The target is dTTP/UTP pyrophosphatase from Bacteroidota.

Target sequence: MNSMYRIILGSASPRRQQLLEGTDLPFTVEPVNGLDEKHLPPETNPDEIPLLLARSKSLAFPRPLEVDELLITADTLVFSKVLTETRGSNTRWTVLGKPASAREAYLMLERLSGSCHKVITGICLRFGDQKAHPEPIVFSDYSLVWFMPLLQEEISYYVNKYKPYDKAGSYGVQEWIGYIGIERIEGSYFNVMGFPVHLLWKHLKELHVISFS

Starting nanobody, numbered sequentially along the chain: QVQLQESGGGLVQPGGSLRLSCAASGFTFDDFTESWVRQAPGEGREWVSDISWRLIFTFYADSVKGRFTIARDNVKNTLYLLMDSLKSDDTAVYYCARYRLFFGLTLLDAYAHWGQGTQVTVSS

All structures and binding effects described here were predicted, and none was measured.

The first candidate, F103I/L107Q, scored about level with the starting design, which remained the running best. In the binder's CDR3, Phe103 had rested against the target's Leu96 and Met108, whereas Ile103 only grazed Glu37, Lys38, Val95 and Glu104. Binder position 107 made no lasting contact as either residue. In CDR2, Ile56 gained contacts with the target's Glu110 and Gln152 as Leu55 lost its hold on Glu110, so gains and losses may have balanced.

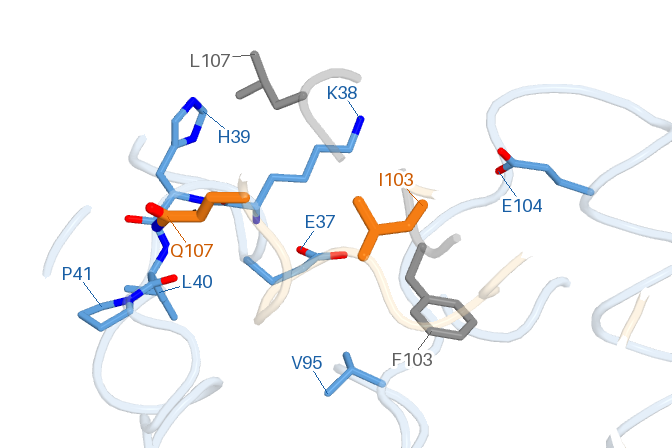
F103I/L107Q near target Glu37, Lys38, Val95 and Glu104, with old side chains in gray, new ones in orange and target residues in blue. These views use one predicted model apiece and draw its polar contacts as dashes; the text follows the consensus of the predictions, so the two can differ.

E34M/F102Y was predicted to bind far better and became the running best. Binder residue 34 had no stable contact before or after, while Tyr102 brushed the target's Pro42, Arg92 and Thr94, which phenylalanine had not. Elsewhere, binder Trp53 settled against target Arg111, and binder Tyr99 against target Leu107. Position 34 usually faces a nanobody's core, so methionine may have supported the loops better than a charged glutamate, but neither mutation was tested alone.

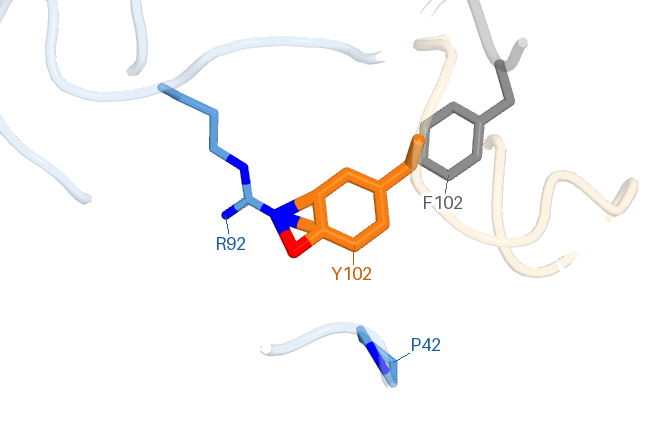
F102Y beside target Pro42 and Arg92, with the old binder laid onto the new pose.

With R54N/Y111N, predicted binding was reduced. Arg54 in CDR2 had hydrogen-bonded to and lain against the target's Glu110 and Ser113; the shorter asparagine held only Glu110. Binder residue 111 gave up a faint contact with target Arg103, and binder Thr33 left target Leu107. The lost reach to Ser113 was a plausible cost, though either mutation could have contributed.

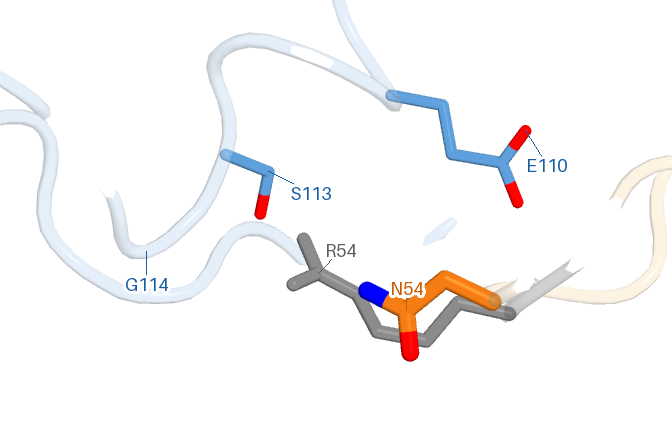
R54N with target Glu110, Ser113 and Gly114.

W53G/F103L came out ahead in the prediction and was carried forward. Trp53 had leaned on target Arg111, whereas Gly53 made a backbone hydrogen bond to target Glu110. The binder's Leu55 and Ile56 also gained backbone bonds to target Gln152, although its Asp31 and Arg54 lost some contacts. Leu103, like the phenylalanine before it, met the target only lightly. Removing the bulky ring may have let the CDR2 backbone fit better, but the pair shared the credit.

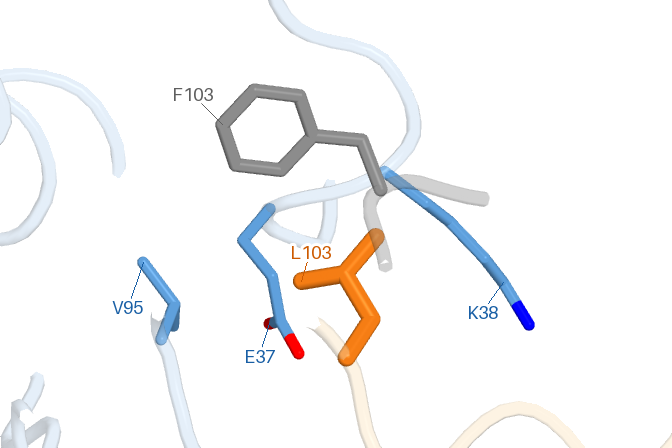
F103L near target Glu37, Lys38 and Val95, with the old binder laid onto the new pose.

F57L/L105R scored far below the running best. The binder could not be placed reliably, leaving the new contacts unknown. Phe57 in CDR2 had nestled among the target's Tyr106, Glu110, Gln152 and Ile155, a surface leucine might fill less well. Leu105 in CDR3 had skimmed target Lys38, where arginine could bring like charges together.

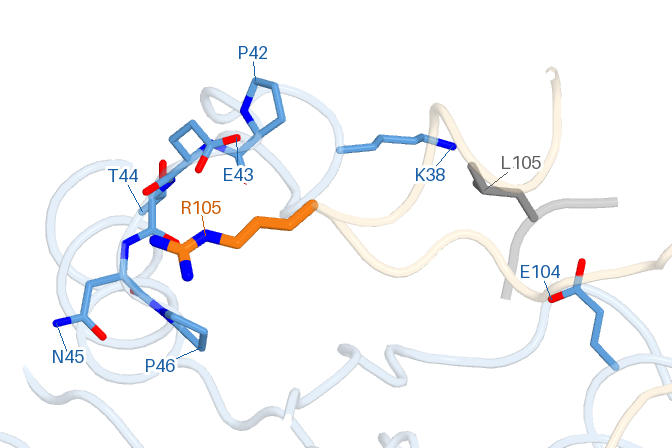
L105R laid onto the earlier pose, near target Lys38, Pro42, Glu43 and Glu104.

G53E/F59L was expected to reduce affinity sharply, and it gave no dependable model of the complex. The binder's Gly53 had bonded to target Glu110, so a glutamate there may have been repelled. Its Phe59 had covered the target's Arg103, Tyr106 and Leu107, a helical face that seemed suited to a broad aromatic ring. The two effects could not be separated.

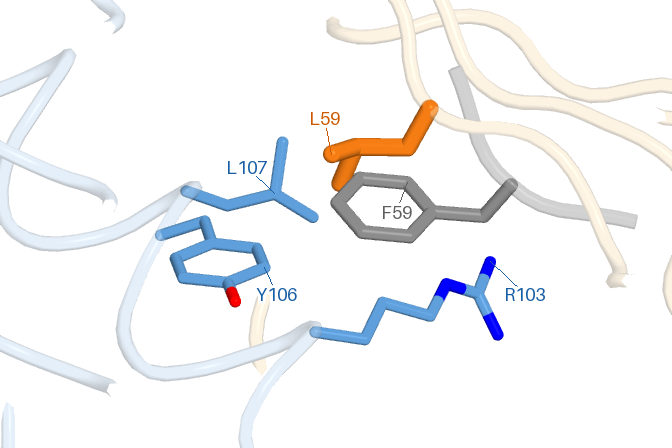
F59L with target Arg103, Tyr106 and Leu107.

The candidate carrying D50F/L105I was predicted to bind far worse, and its position on the target was uncertain. Asp50 in CDR2 had formed a salt bridge with target Arg103, which phenylalanine cannot make. That seemed a likelier cause than the conservative change at binder Leu105, which had only grazed target Lys38, but this remained an inference.

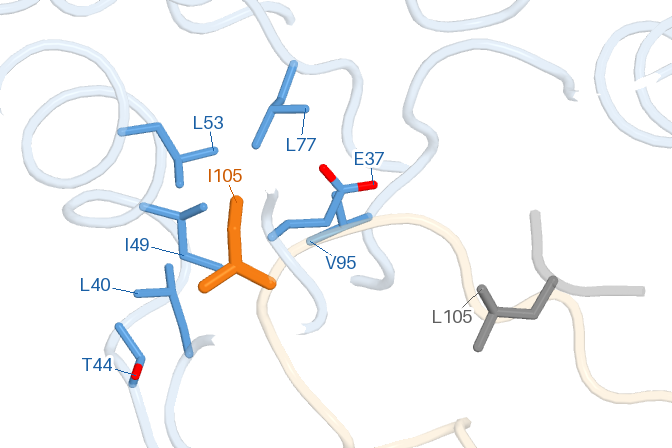
L105I laid onto the earlier pose, near target Glu37, Ile49, Leu77 and Val95.

G53R/Y111Q came out far behind in the prediction. Binder Arg53 hydrogen-bonded to the backbone of the target's Glu110 and Arg111, but also put its positive charge beside that of Arg111. The pose moved, binder Leu55 lost its bond to target Gln152, and Gln111 lacked the tyrosine's light contact with target Arg103. New CDR1 contacts with the target's Leu83 and Arg111 apparently did not compensate.

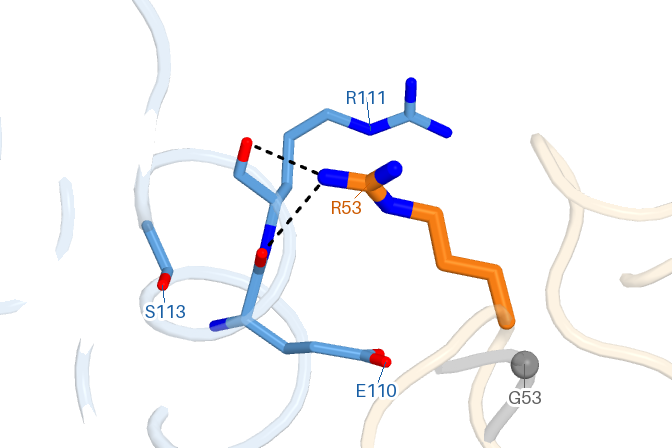
G53R with target Glu110, Arg111 and Ser113.

S52K alone greatly reduced predicted binding and left no trustworthy pose. Ser52 in CDR2 had hydrogen-bonded to target Glu110. Although lysine might look like a natural partner for glutamate, this part of the loop lay close against the target, and there was probably room for a small hydroxyl but not a long charged side chain.

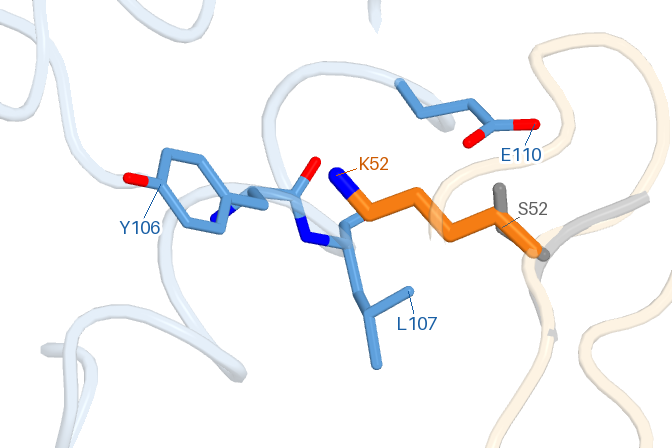
S52K laid onto the earlier pose, with target Tyr106, Leu107 and Glu110.

L107G scored far above the running best and replaced it. Neither leucine nor glycine at this CDR3 position held on to the target, so the effect appeared indirect. The pose changed: binder Arg98 gained a salt bridge with target Glu85, and binder Leu103 came to rest against the target's Glu37 and Leu77. Glycine may have allowed a loop shape that was harder to reach with leucine, or with the glutamine tried earlier.

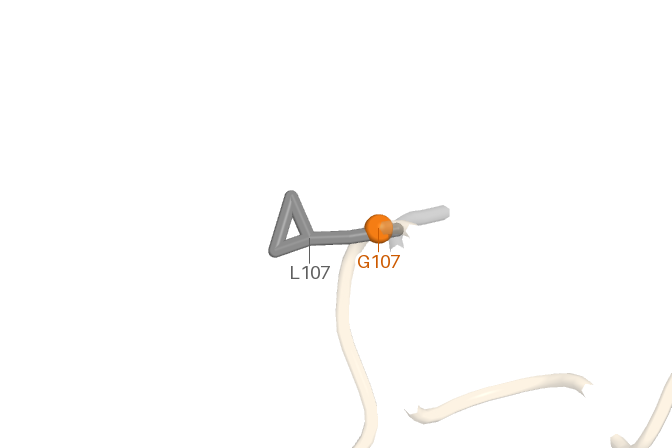
L107G in the binder, with no target residue close enough to be drawn.

For G104D, the prediction was much worse binding. Gly104 in CDR3 had sat lightly against the target's Glu37 and Lys38, while aspartate kept no contact. Neighboring Leu103 lost target Leu77, although binder Tyr102 gained a hydrogen bond to target Arg111. An acid near Glu37, or the loss of glycine's backbone freedom, may have disturbed the loop.

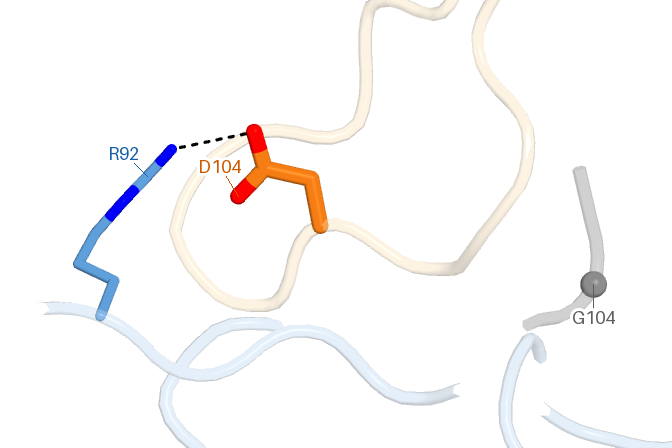
G104D and target Arg92, with the old binder laid onto the new pose.

L103Y left predicted binding essentially unchanged, and the running best kept leucine. The tyrosine preserved the contacts with the target's Glu37, Leu77 and Val95, including the backbone-to-backbone hydrogen bond with Val95. It added a hydrogen bond to Glu37 and reached target Leu53 and Gly97. These extra contacts brought no evident benefit, suggesting that leucine already supplied what the site needed.

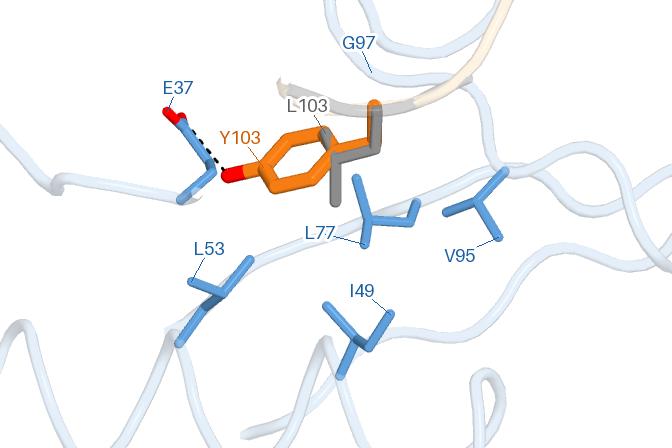
L103Y among target Glu37, Leu53, Leu77, Val95 and Gly97.

F32I/Y99K fell far behind in the prediction. Tyr99 in CDR3 had lain against target Leu107; lysine instead placed a positive charge near target Arg103. The binder shifted, and its Leu101 left the target's hydrophobic Leu96, Leu107 and Met108, a patch that binder Leu103 partly took over. In CDR1, residue 32 lost a marginal contact with target Glu85. Repulsion and disrupted packing were both plausible causes.

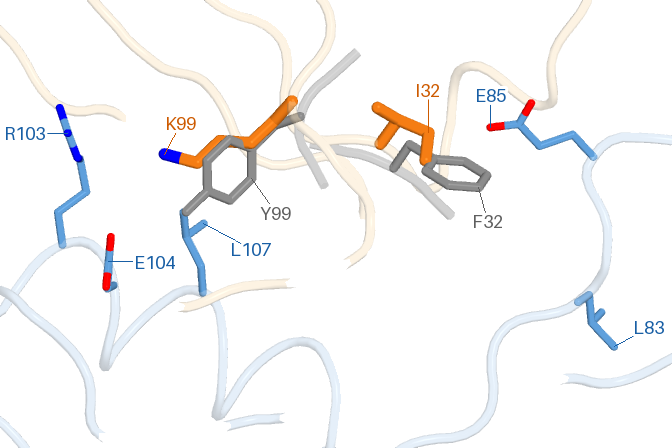
F32I/Y99K with target Leu83, Glu85, Arg103 and Leu107.

Y102F/T106S was expected to reduce affinity. In CDR3, Phe102 kept target Thr94 but traded Val95 for Pro42, and Ser106 did not maintain threonine's hydrogen bond to target Lys38. Binder Leu101 also lost target Leu107. Removing just a hydroxyl and a methyl group seemed enough to loosen the loop, though which mattered more was unresolved.

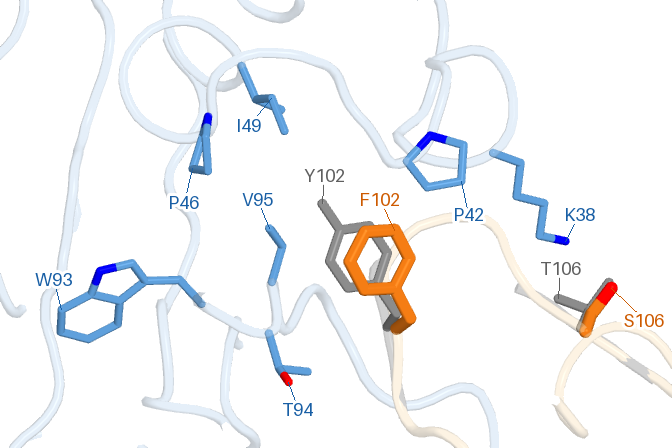
Y102F/T106S with target Lys38, Pro42, Thr94 and Val95.

I56R/Y111E scored far below the running best. Binder Ile56 had made a backbone hydrogen bond to target Gln152, whereas arginine merely brushed Gln152 and Glu110. Binder Glu111 formed no salt bridge with target Arg103, which the tyrosine had grazed. As the pose moved, binder Tyr102 lost target Val95 and binder Leu103 lost target Glu37 and Leu77, so the cost may have arisen partly away from the mutated sites.

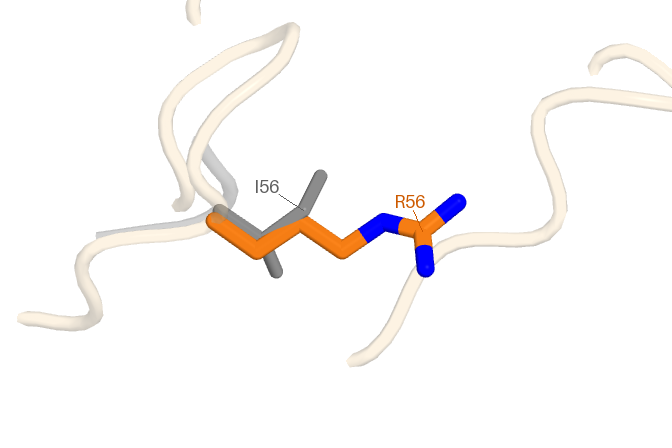
I56R in the binder, with no target residue near enough to be shown.

With R98K/Y99P, predicted binding was greatly reduced. Binder Lys98 retained the salt bridge to target Glu85, but Pro99 lost the tyrosine's contact with target Leu107. In the altered pose, binder Leu101 again came away from the target's Leu96, Leu107 and Met108. Proline, which removed the aromatic ring and constrained the backbone, was the likelier cause.

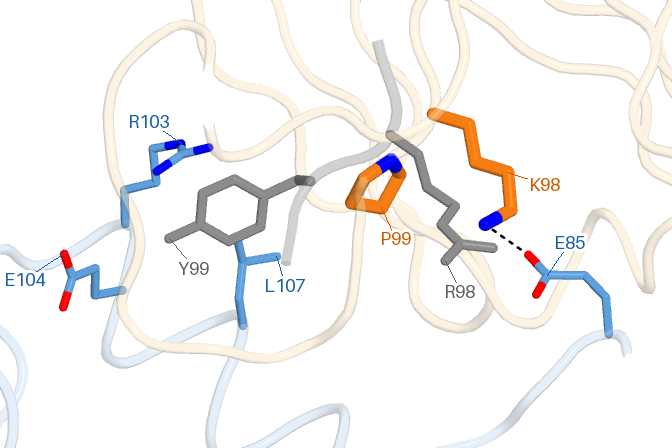
R98K/Y99P with target Glu85, Arg103, Glu104 and Leu107.

F27Y/Y99N was predicted to bind far worse. Residue 27 in CDR1 skimmed target Glu85 with either ring, while Asn99 kept only a faint contact with target Leu107. Binder Leu101 moved from the target's Leu96 and Met108 to Arg103 and Glu104, and binder Tyr102 lost target Thr94. Every replacement of Tyr99 thus coincided with displacement of Leu101, suggesting that the ring helped position its neighbor, although each came with a second mutation.

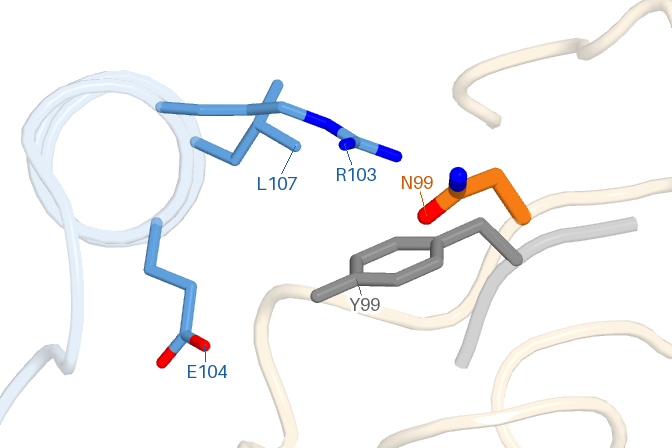
Y99N with target Arg103, Glu104 and Leu107.

The best design overall was the L107G candidate, which carried E34M/W53G/F102Y/F103L/L107G relative to the start. It was predicted to bind far better than the starting design, with a confidently modelled interface.

Final sequence: QVQLQESGGGLVQPGGSLRLSCAASGFTFDDFTMSWVRQAPGEGREWVSDISGRLIFTFYADSVKGRFTIARDNVKNTLYLLMDSLKSDDTAVYYCARYRLYLGLTGLDAYAHWGQGTQVTVSS

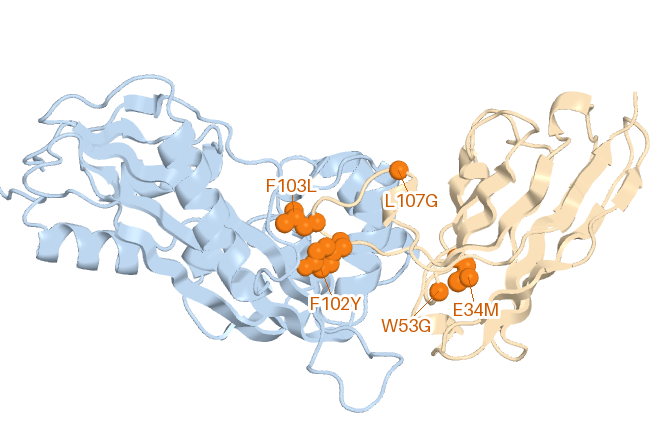
The whole final complex, with the target in pale blue, the binder in pale orange and side chains that differ from the start as orange spheres.

The predictions favored a binder whose CDR2 fitted closely against the target helix running through Arg103 and Glu110. That meant an acid at binder position 50 for Arg103, a small hydrogen-bonding residue at 52 and glycine at 53 for Glu110, and backbone bonds from 55 and 56 to target Gln152. Binder Arg54 reached target Ser113, while aromatic rings at 57 and 59 covered the target's Tyr106, Leu107 and Ile155. Of these preferences, only that at 52 was tested alone.

In CDR3, the favored arrangement had a basic residue at 98 for target Glu85, with Tyr99 and Leu101 over the target's Leu96, Leu107 and Met108 patch. Binder Tyr102 and either leucine or tyrosine at 103 lay along the target strand at Thr94 and Val95, and binder Thr106 bonded to target Lys38. Glycine was preferred at binder positions 104 and 107 despite little or no direct contact, and Met34 accompanied a large predicted gain. The predictions argued against long or charged side chains at 52 and 53, an acid at 104, positive charges beside the target's Arg103 or Arg111, and giving up the aromatic rings at 57, 59 and 99.